The target was a spore coat protein U/FanG domain-containing protein from Pseudomonadota, possibly one domain of a longer chain. The site comprised its C-terminal strand, the neighbouring strands and a patch of loops, and the binder was a 66-residue minibinder.

Target sequence: MQATRNQKLLKILGLWPVLLYAAGLSLPVYAATSASDMAVTANVNASCTMSVTNLDFGFYDPIVANATQDLTASATVSTNCTLGAIANVKMGNGLHATFSTGRSRMAFSRDYSRHMSNVGSDSKLKYELYTNEGHTDVWTQIGGRSVVGTGTSDDLTVYGKVFQNQQVAAAGSYNDTVTVTVLF

Starting binder: MKYKIFPRMNLTEEQKKILNSMTEEEFDEFVSKVSKKLPKFSDEQENLFLTMYDYYMEQLAKRRKQ

Computed backbone of the complex, before any changes:
Amino acid sequence: MQATRNQKLLKILGLWPVLLYAAGLSLPVYAATSASDMAVTANVNASCTMSVTNLDFGFYDPIVANATQDLTASATVSTNCTLGAIANVKMGNGLHATFSTGRSRMAFSRDYSRHMSNVGSDSKLKYELYTNEGHTDVWTQIGGRSVVGTGTSDDLTVYGKVFQNQQVAAAGSYNDTVTVTVLF
Amino acid sequence: MKYKIFPRMNLTEEQKKILNSMTEEEFDEFVSKVSKKLPKFSDEQENLFLTMYDYYMEQLAKRRKQ
């Protein structure tokens, strides 16, 4: 009985390498693969380009045409900012702005008034620049105007107004230089 | 017209903490004082000021939406 069981166990053990090998071929080692991930990364930084047109009001006549009617004109600011970038376009005060000490309001505070200057004298002509066609929302250097980049050129209209009924000390040419800034 | 392109400056965490601790009245007073000096600013000074202003206003807008 002991010898027969041992001989039967030896025959079973002799076949077990084959049985384990055959079972192994159906399941195991080559079915386990080795894989590792390689991180591939890039960054896209926000970027903006900008261009501007000149603003020409033409002729201002405080005596007849513009005694009771403002003189309006428009210009274009073109931005191209990275898609989804949040940018703000700041409208400079010009070279001849006057500061008004008054109660400031956040975001919408307007402490500067814009002027053009006569080329040949110190005579000034008051004007303003607005974000809207209605000429109600001054486009300021501090508050500015928000834009969201589209990855393409986007045009913003600058609505300008020279106020009616201004006393003008001298005839001649009036100008100003406004710097437009995109902060992104 | 002329134009400038200002990449926003990176504010330090301390600068952000100071700005975020300001009340609207404190910030209005800060802006009023600084804005008087704008014509004398270098581009770097103007960029920093405008960066700080826009940061504060963005944080304020987030608080008002809550």
């Amino acid at each position: 009985m002991q010898a027969t069981r041992n001989q039967k166990l030896l025959k079973i053990l002799g076949l077990w390498p084959v049985l384990l090998y055959a079972a192994g071929l159906s399941l195991p080692v080559y079915a386990a693969t080795s894989a590792s991930d390689m991180a591939v990364t890039a960054n896209v930084n926000a970027s903006c380009t900008m261009s501007v047109t000149n603003l020409d009001f033409g002729f201002y006549d405080p005596i007849v045409a513009n005694a009771t009617q403002d003189l309006t004109a428009s210009a274009t600011v073109s931005t191209n900012c990275t898609l989804g970038a949040i940018a703000n376009v700041k409208m400079g005060n010009g070279l001849h702005a006057t500061f008004s000490t008054g109660r400031s309001r956040m975001a919408f505070s307007r402490d500067y008034s814009r002027h053009m200057s006569n080329v040949g004298s110190d005579s000034k002509l008051k004007y303003e620049l607005y974000t809207n066609e209605g000429h109600t929302d001054v486009w300021t250097q501090i508050g500015g105007r928000s834009v969201v980049g589209t990855g393409t050129s986007d045009d913003l209209t600058v609505y300008g107004k020279v106020f009616q009924n201004q006393q003008v000390a001298a005839a001649g040419s009036y100008n100003d230089t406004v710097t437009v800034t995109v902060l992104f | 017209m002329k134009y400038k392109i200002f990449p926003r400056m990176n504010l330090t965490e301390e600068q952000k903490k100071i700005l975020n601790s300001m009340t609207e009245e404190e910030f209005d007073e800060f802006v009023s004082k600084v804005s008087k000096k704008l014509p004398k600013f270098s581009d770097e000074q103007e960029n920093l000021f405008l960066t700080m202003y826009d940061y504060y206003m963005e944080q304020l807008a987030k608080r008002r939406k809550q």

At the outset, the binder's N-terminal strand paired through its backbone with target V178, V180, V182 and F184, while its second and third helices lay against target K90, M106 and I142. All structures and binding outcomes here were computed, not measured. Each mutant was compared with the baseline, the best design up to that point, and replacements always refer to binder residues.

## Mutant 1: M1->H and M57->L

M1 lay against target V52, V178 and V180, and M57 against target M106. The mutant complex was predicted to be much looser than the baseline. H1 found no stable partner, L57 only grazed target M106 and A107, and a backbone hydrogen bond to target V178 disappeared. The strand's tip had probably frayed, though either replacement could have contributed.

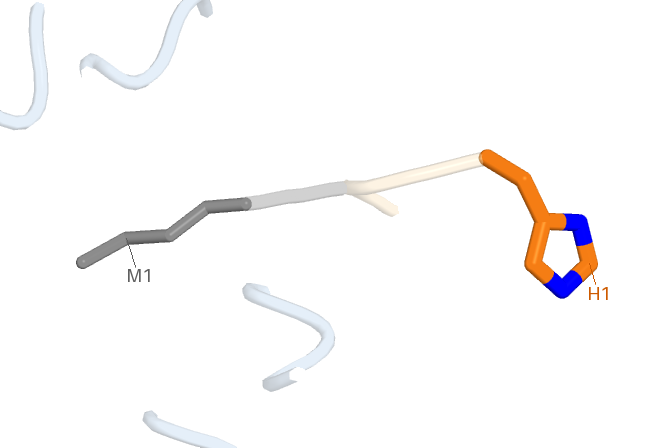
M1->H with the old binder overlaid on the new pose, old side chains gray and new orange; target residues, blue in these close-ups, are too distant to appear. Each close-up shows one of several predicted models, with close polar atoms joined by dashes; the discussion ignores those that don't recur across predictions.

## Mutant 2: F6->W and Y53->R

F6 rested on target T181 and L183, and Y53 on target I142 and G143. The model expected binding to fall steeply. W6 kept its backbone pairing but lost target L183. R53 hydrogen-bonded to the backbone of target F108 and G143, yet sat near target K90, where charge repulsion may have outweighed that gain.

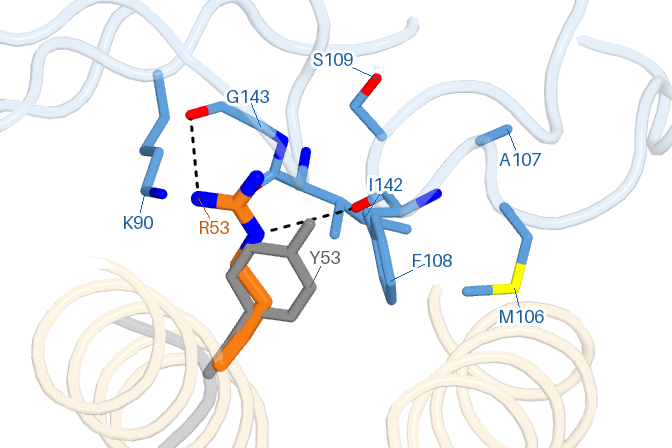
Y53->R with target K90, F108, I142 and G143.

## Mutant 3: S32->A and K33->E

S32 brushed target F99 and S104, while K33 had no lasting contact. The predicted interaction was strengthened, and this mutant became the baseline. A32 still only skimmed target F99, E33 stayed free, and binder R8 gained a hydrogen bond to the backbone of target I86. Alanine may have steadied the helix, but the two replacements were not separated here.

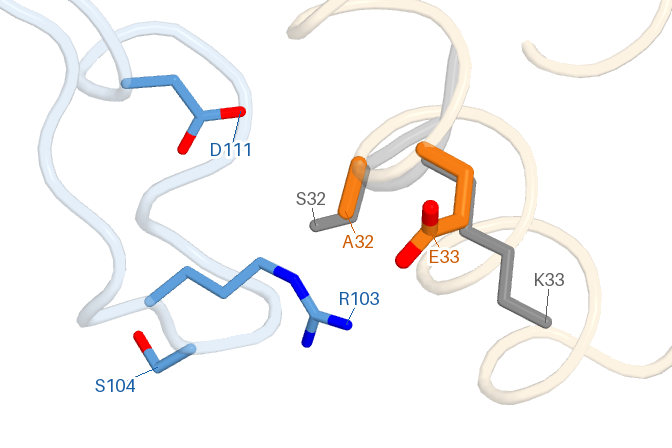
S32->A and K33->E with target R103, S104 and D111.

## Mutant 4: E29->Q and T51->M

E29 made no regular contact, and T51 just reached target L183. The prediction was sharply reduced binding. The binder could not be placed reliably, so contacts offered no explanation.

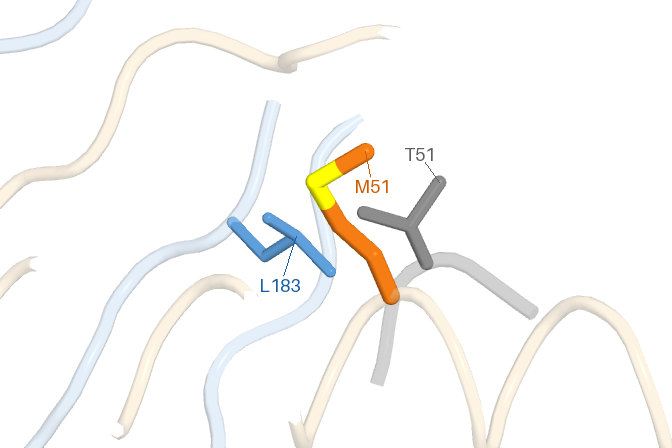
T51->M with target L183.

## Mutant 5: P39->G and Y53->T

P39 grazed target Y112, and Y53 covered target F108, I142 and G143. The modelled complex was about as tight as the baseline, which was retained. G39 touched nothing consistently and T53 kept only target I142. New contacts from binder I5 and F27 may have offset the losses, but the ring at 53 seemed dispensable.

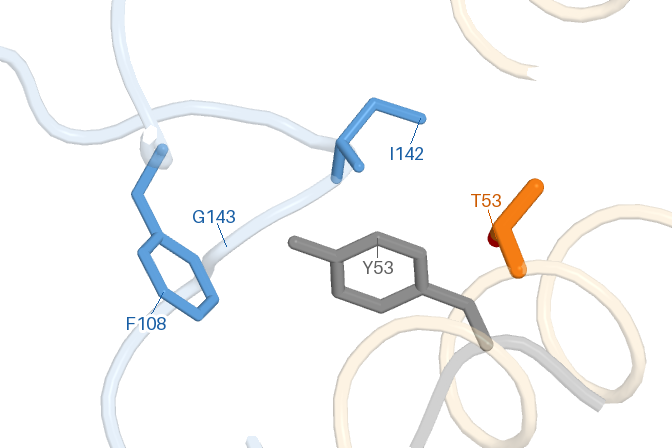
Y53->T with target F108, I142 and G143.

## Mutant 6: P7->K

P7 sat against target F184. The model expected binding to hold, and the replacement was not kept. K7 met the same ring, presumably using its aliphatic stem in place of proline's carbons.

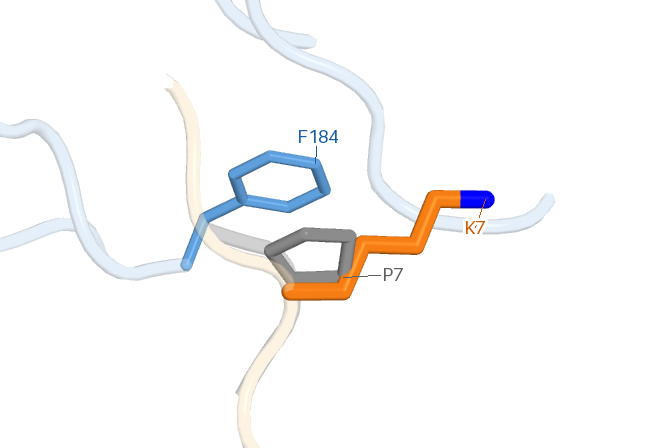
P7->K with target F184.

## Mutant 7: R8->F and E24->W

R8 lay on target L183 and F184 and hydrogen-bonded to the backbone of target I86; E24 had no fixed partner. The computed interaction was greatly weakened. F8 preserved the packing and W24 reached target M106, but phenylalanine could not donate arginine's side-chain hydrogen bond. That loss was at best a partial explanation, since mutant 6 had shed the same bond without penalty.

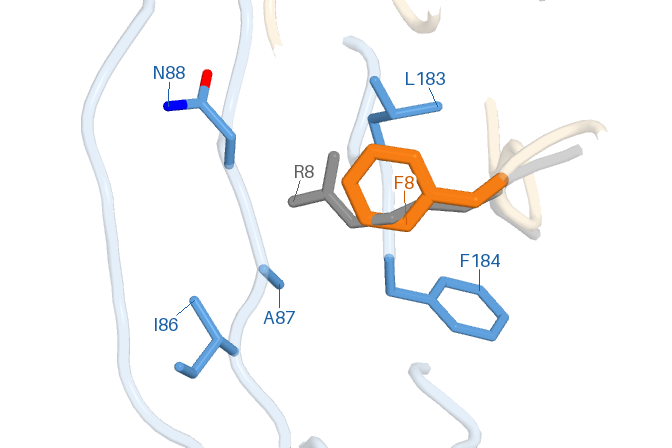
R8->F with target I86, L183 and F184.

## Mutant 8: I5->Q and F49->M

I5 packed against target V182 and F184, and F49 against target I142. This pair was predicted to reduce binding severely. The binder shifted, and neither new residue held a contact. A polar amide probably suited the hydrophobic strand face poorly, although losing the ring at 49 may also have mattered.

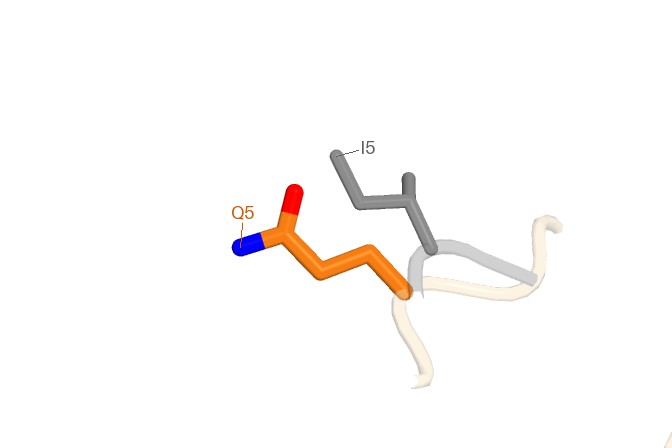
I5->Q with the old binder overlaid on the new pose and no target residue near enough to draw.

## Mutant 9: V34->G

V34, in the second helix, did not engage the target. The complex was predicted to be tighter, making this the new baseline. G34 made no contact either, but binder L50 gained target I142 and L183, and binder M1 reached target V158. The benefit seemed indirect; perhaps removing the valine let the helices settle closer to the target.

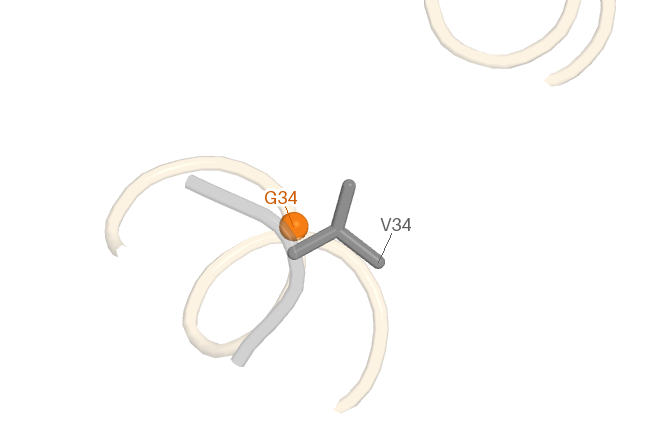
V34->G, with no target residue near enough to draw.

## Mutant 10: K4->G and E46->A

K4 lay across target T179 and T181, and E46 hydrogen-bonded to target Q141. The model expected a large fall in binding. G4 kept its backbone hydrogen bonds, but both side-chain interactions vanished and binder M1 lost several contacts. Glycine's flexibility may have loosened the strand, with the missing polar bond adding to the cost.

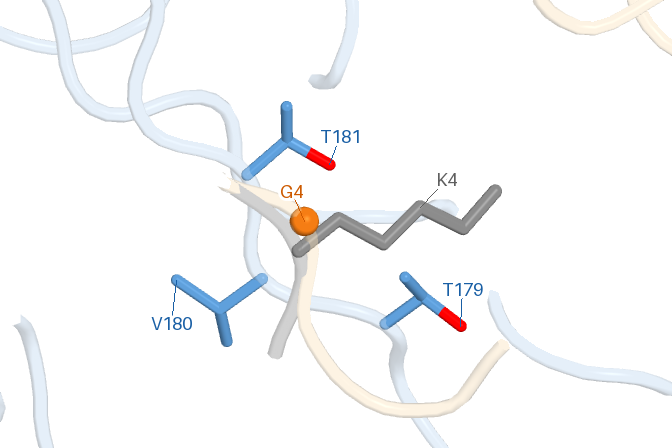
K4->G with target T179, V180 and T181.

## Mutant 11: Y3->F and L38->Y

Y3 touched target M50, S51, V52 and V180 and hydrogen-bonded to the backbone of that methionine; L38 met target Q141 and I142. The predicted interaction was much weakened. The binder moved, F3 retained only target M50, and Y38 had no stable contact. Either the missing hydroxyl or the extra bulk at 38 could have displaced it.

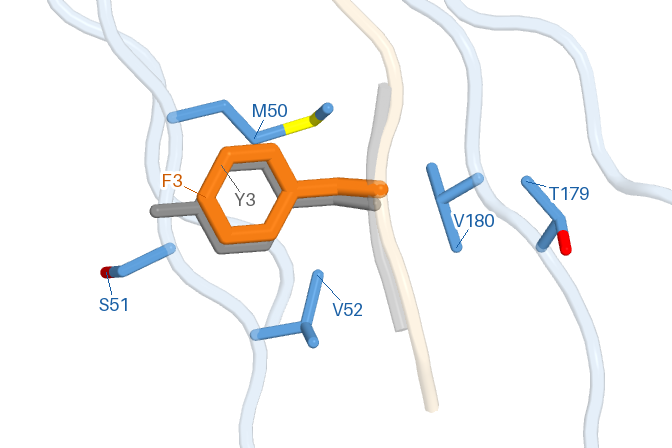
Y3->F with target M50, S51, V52 and V180.

## Mutant 12: I5->P

I5 contacted target T49, V182 and F184. The prediction was a heavy loss of binding, with no dependable pose. Proline lacks an amide hydrogen and constrains the backbone, so it probably distorted the pairing strand. Like glutamine earlier, it also removed a branched hydrophobic side chain.

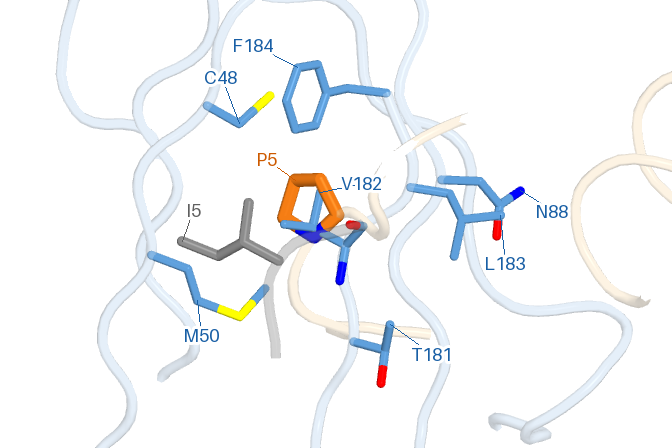
I5->P overlaid on the earlier design's pose, with target M50, V182 and F184.

## Mutant 13: A32->S

A32 lightly touched target F99. The complex with the original serine restored was predicted to be far looser, and its geometry was uncertain. Serine had been compatible with the starting pose, so the effect apparently depended on context. With glycine now at 34, the helix may have needed alanine's stronger helical preference.

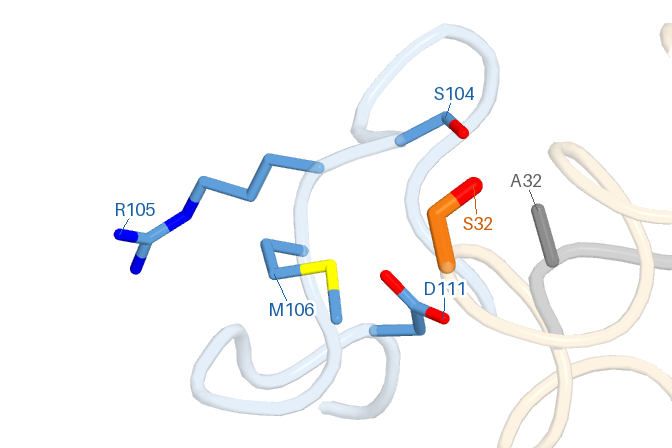
A32->S overlaid on the earlier design's pose, with target S104, R105, M106 and D111.

## Mutant 14: P7->N and L50->Y

P7 met target F184, while L50 sat among target K90, I142 and L183. The model expected binding to drop sharply and gave no trustworthy pose. Since position 7 had tolerated lysine, crowding by tyrosine was a plausible cause, though asparagine could not be cleared.

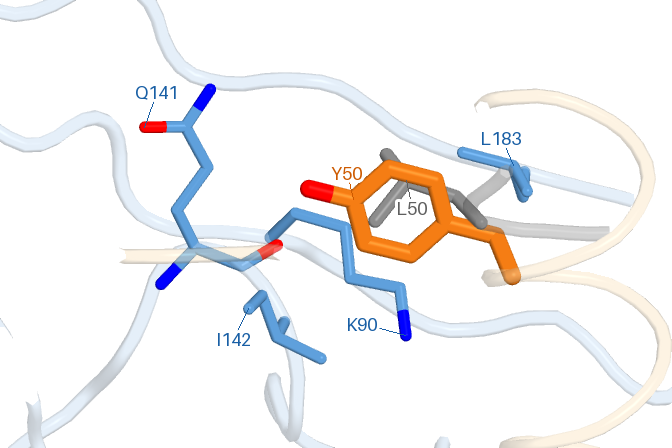
L50->Y overlaid on the earlier design's pose, with target K90, Q141, I142 and L183.

## Mutant 15: F6->Y

F6 covered target T181 and L183. The predicted interaction was preserved, and the baseline stayed. Y6 reproduced both the packing and the backbone pairing, suggesting room for a hydroxyl but no use for it.

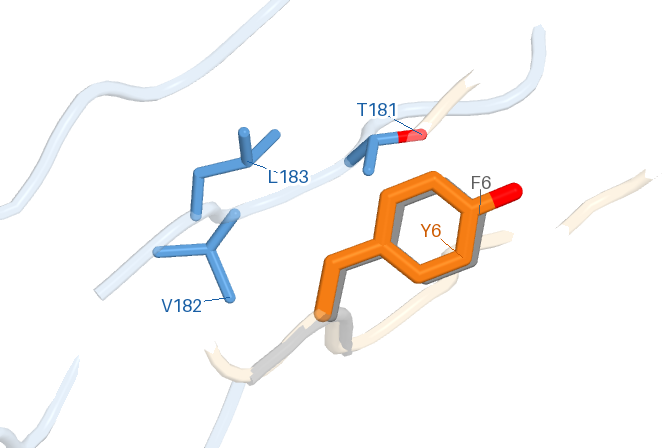
F6->Y with target T181, V182 and L183.

## Mutant 16: Y3->V and L60->E

Y3 still lay along target M50, S51 and V52, and L60 skimmed target M106. Binding was predicted to be greatly reduced, and no convincing pose emerged. Valine may have been too short to span that surface, or glutamate unwelcome beside the methionine.

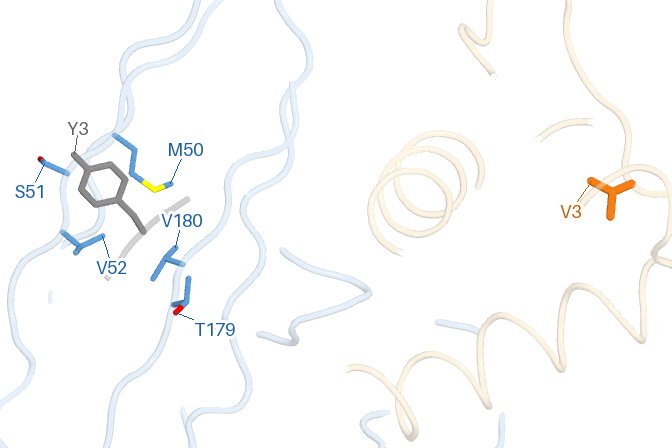
Y3->V overlaid on the earlier design's pose, with target M50, S51 and V52.

## Mutant 17: Y3->I and M9->K

Y3 supplied packing and its hydrogen bond to target M50, whereas M9 had no persistent contact. The complex was predicted to be tighter, and both replacements joined the baseline. I3 packed along target M50, S51 and V52 without the hydrogen bond, which was therefore not essential. Isoleucine favours strands and reaches further than valine, while K9, still free, may have suited solvent better than methionine. Neither could be credited alone.

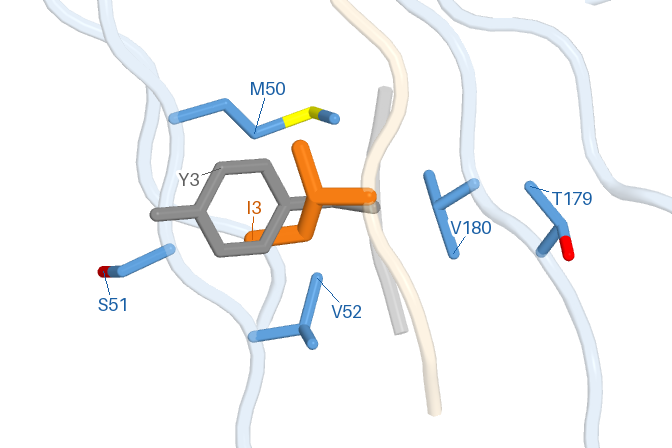
Y3->I with target M50, S51 and V52.

## Mutant 18: D28->L and K36->V

D28 formed a salt bridge with target R103 and a hydrogen bond to the backbone of target M106; K36 lay on target F99. The model expected binding to fall a long way. The binder shifted, both new residues lost touch, and binder F27, Y53 and M57 released target M106. Aspartate had probably helped secure this loop, although the shorter side chain at 36 may have shared the blame.

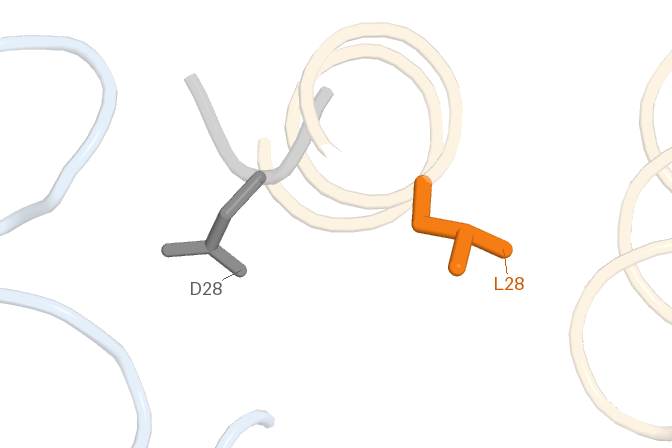
D28->L with the old binder overlaid on the new pose and no target residue near enough to draw.

## The resulting design

The best design was mutant 17, carrying Y3->I, M9->K, S32->A, K33->E and V34->G. Its interface was modelled with confidence, and it was predicted to bind far better than the starting binder.

Final binder: MKIKIFPRKNLTEEQKKILNSMTEEEFDEFVAEGSKKLPKFSDEQENLFLTMYDYYMEQLAKRRKQ

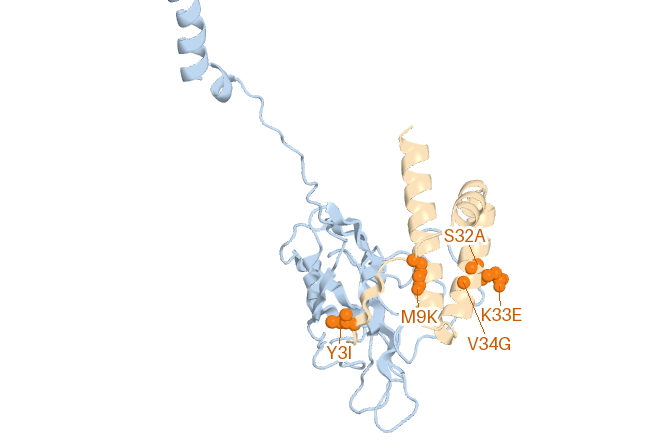
The final complex, with the target pale blue, the binder pale orange and side chains differing from the start as orange spheres.

The predictions favoured a binder strand pairing with target V178 to F184 through positions 2, 4, 6 and 8. Along it, they favoured hydrophobic M1, I3 and I5, lysine at 4, phenylalanine or tyrosine at 6 and arginine at 8. On the helices, the preferred arrangement put binder F27, Y53 and M57 around target M106, and binder V31, L38, F49 and L50 around target I142. Acidic binder residues D28, E46 and D54 met target R103, Q141 and K90, respectively. Small A32 and G34 helped despite little or no contact.

The clearest things to avoid were proline at 5 and, alongside G34, serine at 32. On the weaker evidence of paired replacements, the predictions also disfavoured glycine or lost hydrophobic packing in the strand, bulkier residues at 38 and 50, positive charge near target K90, and removing the aspartate that faced target R103.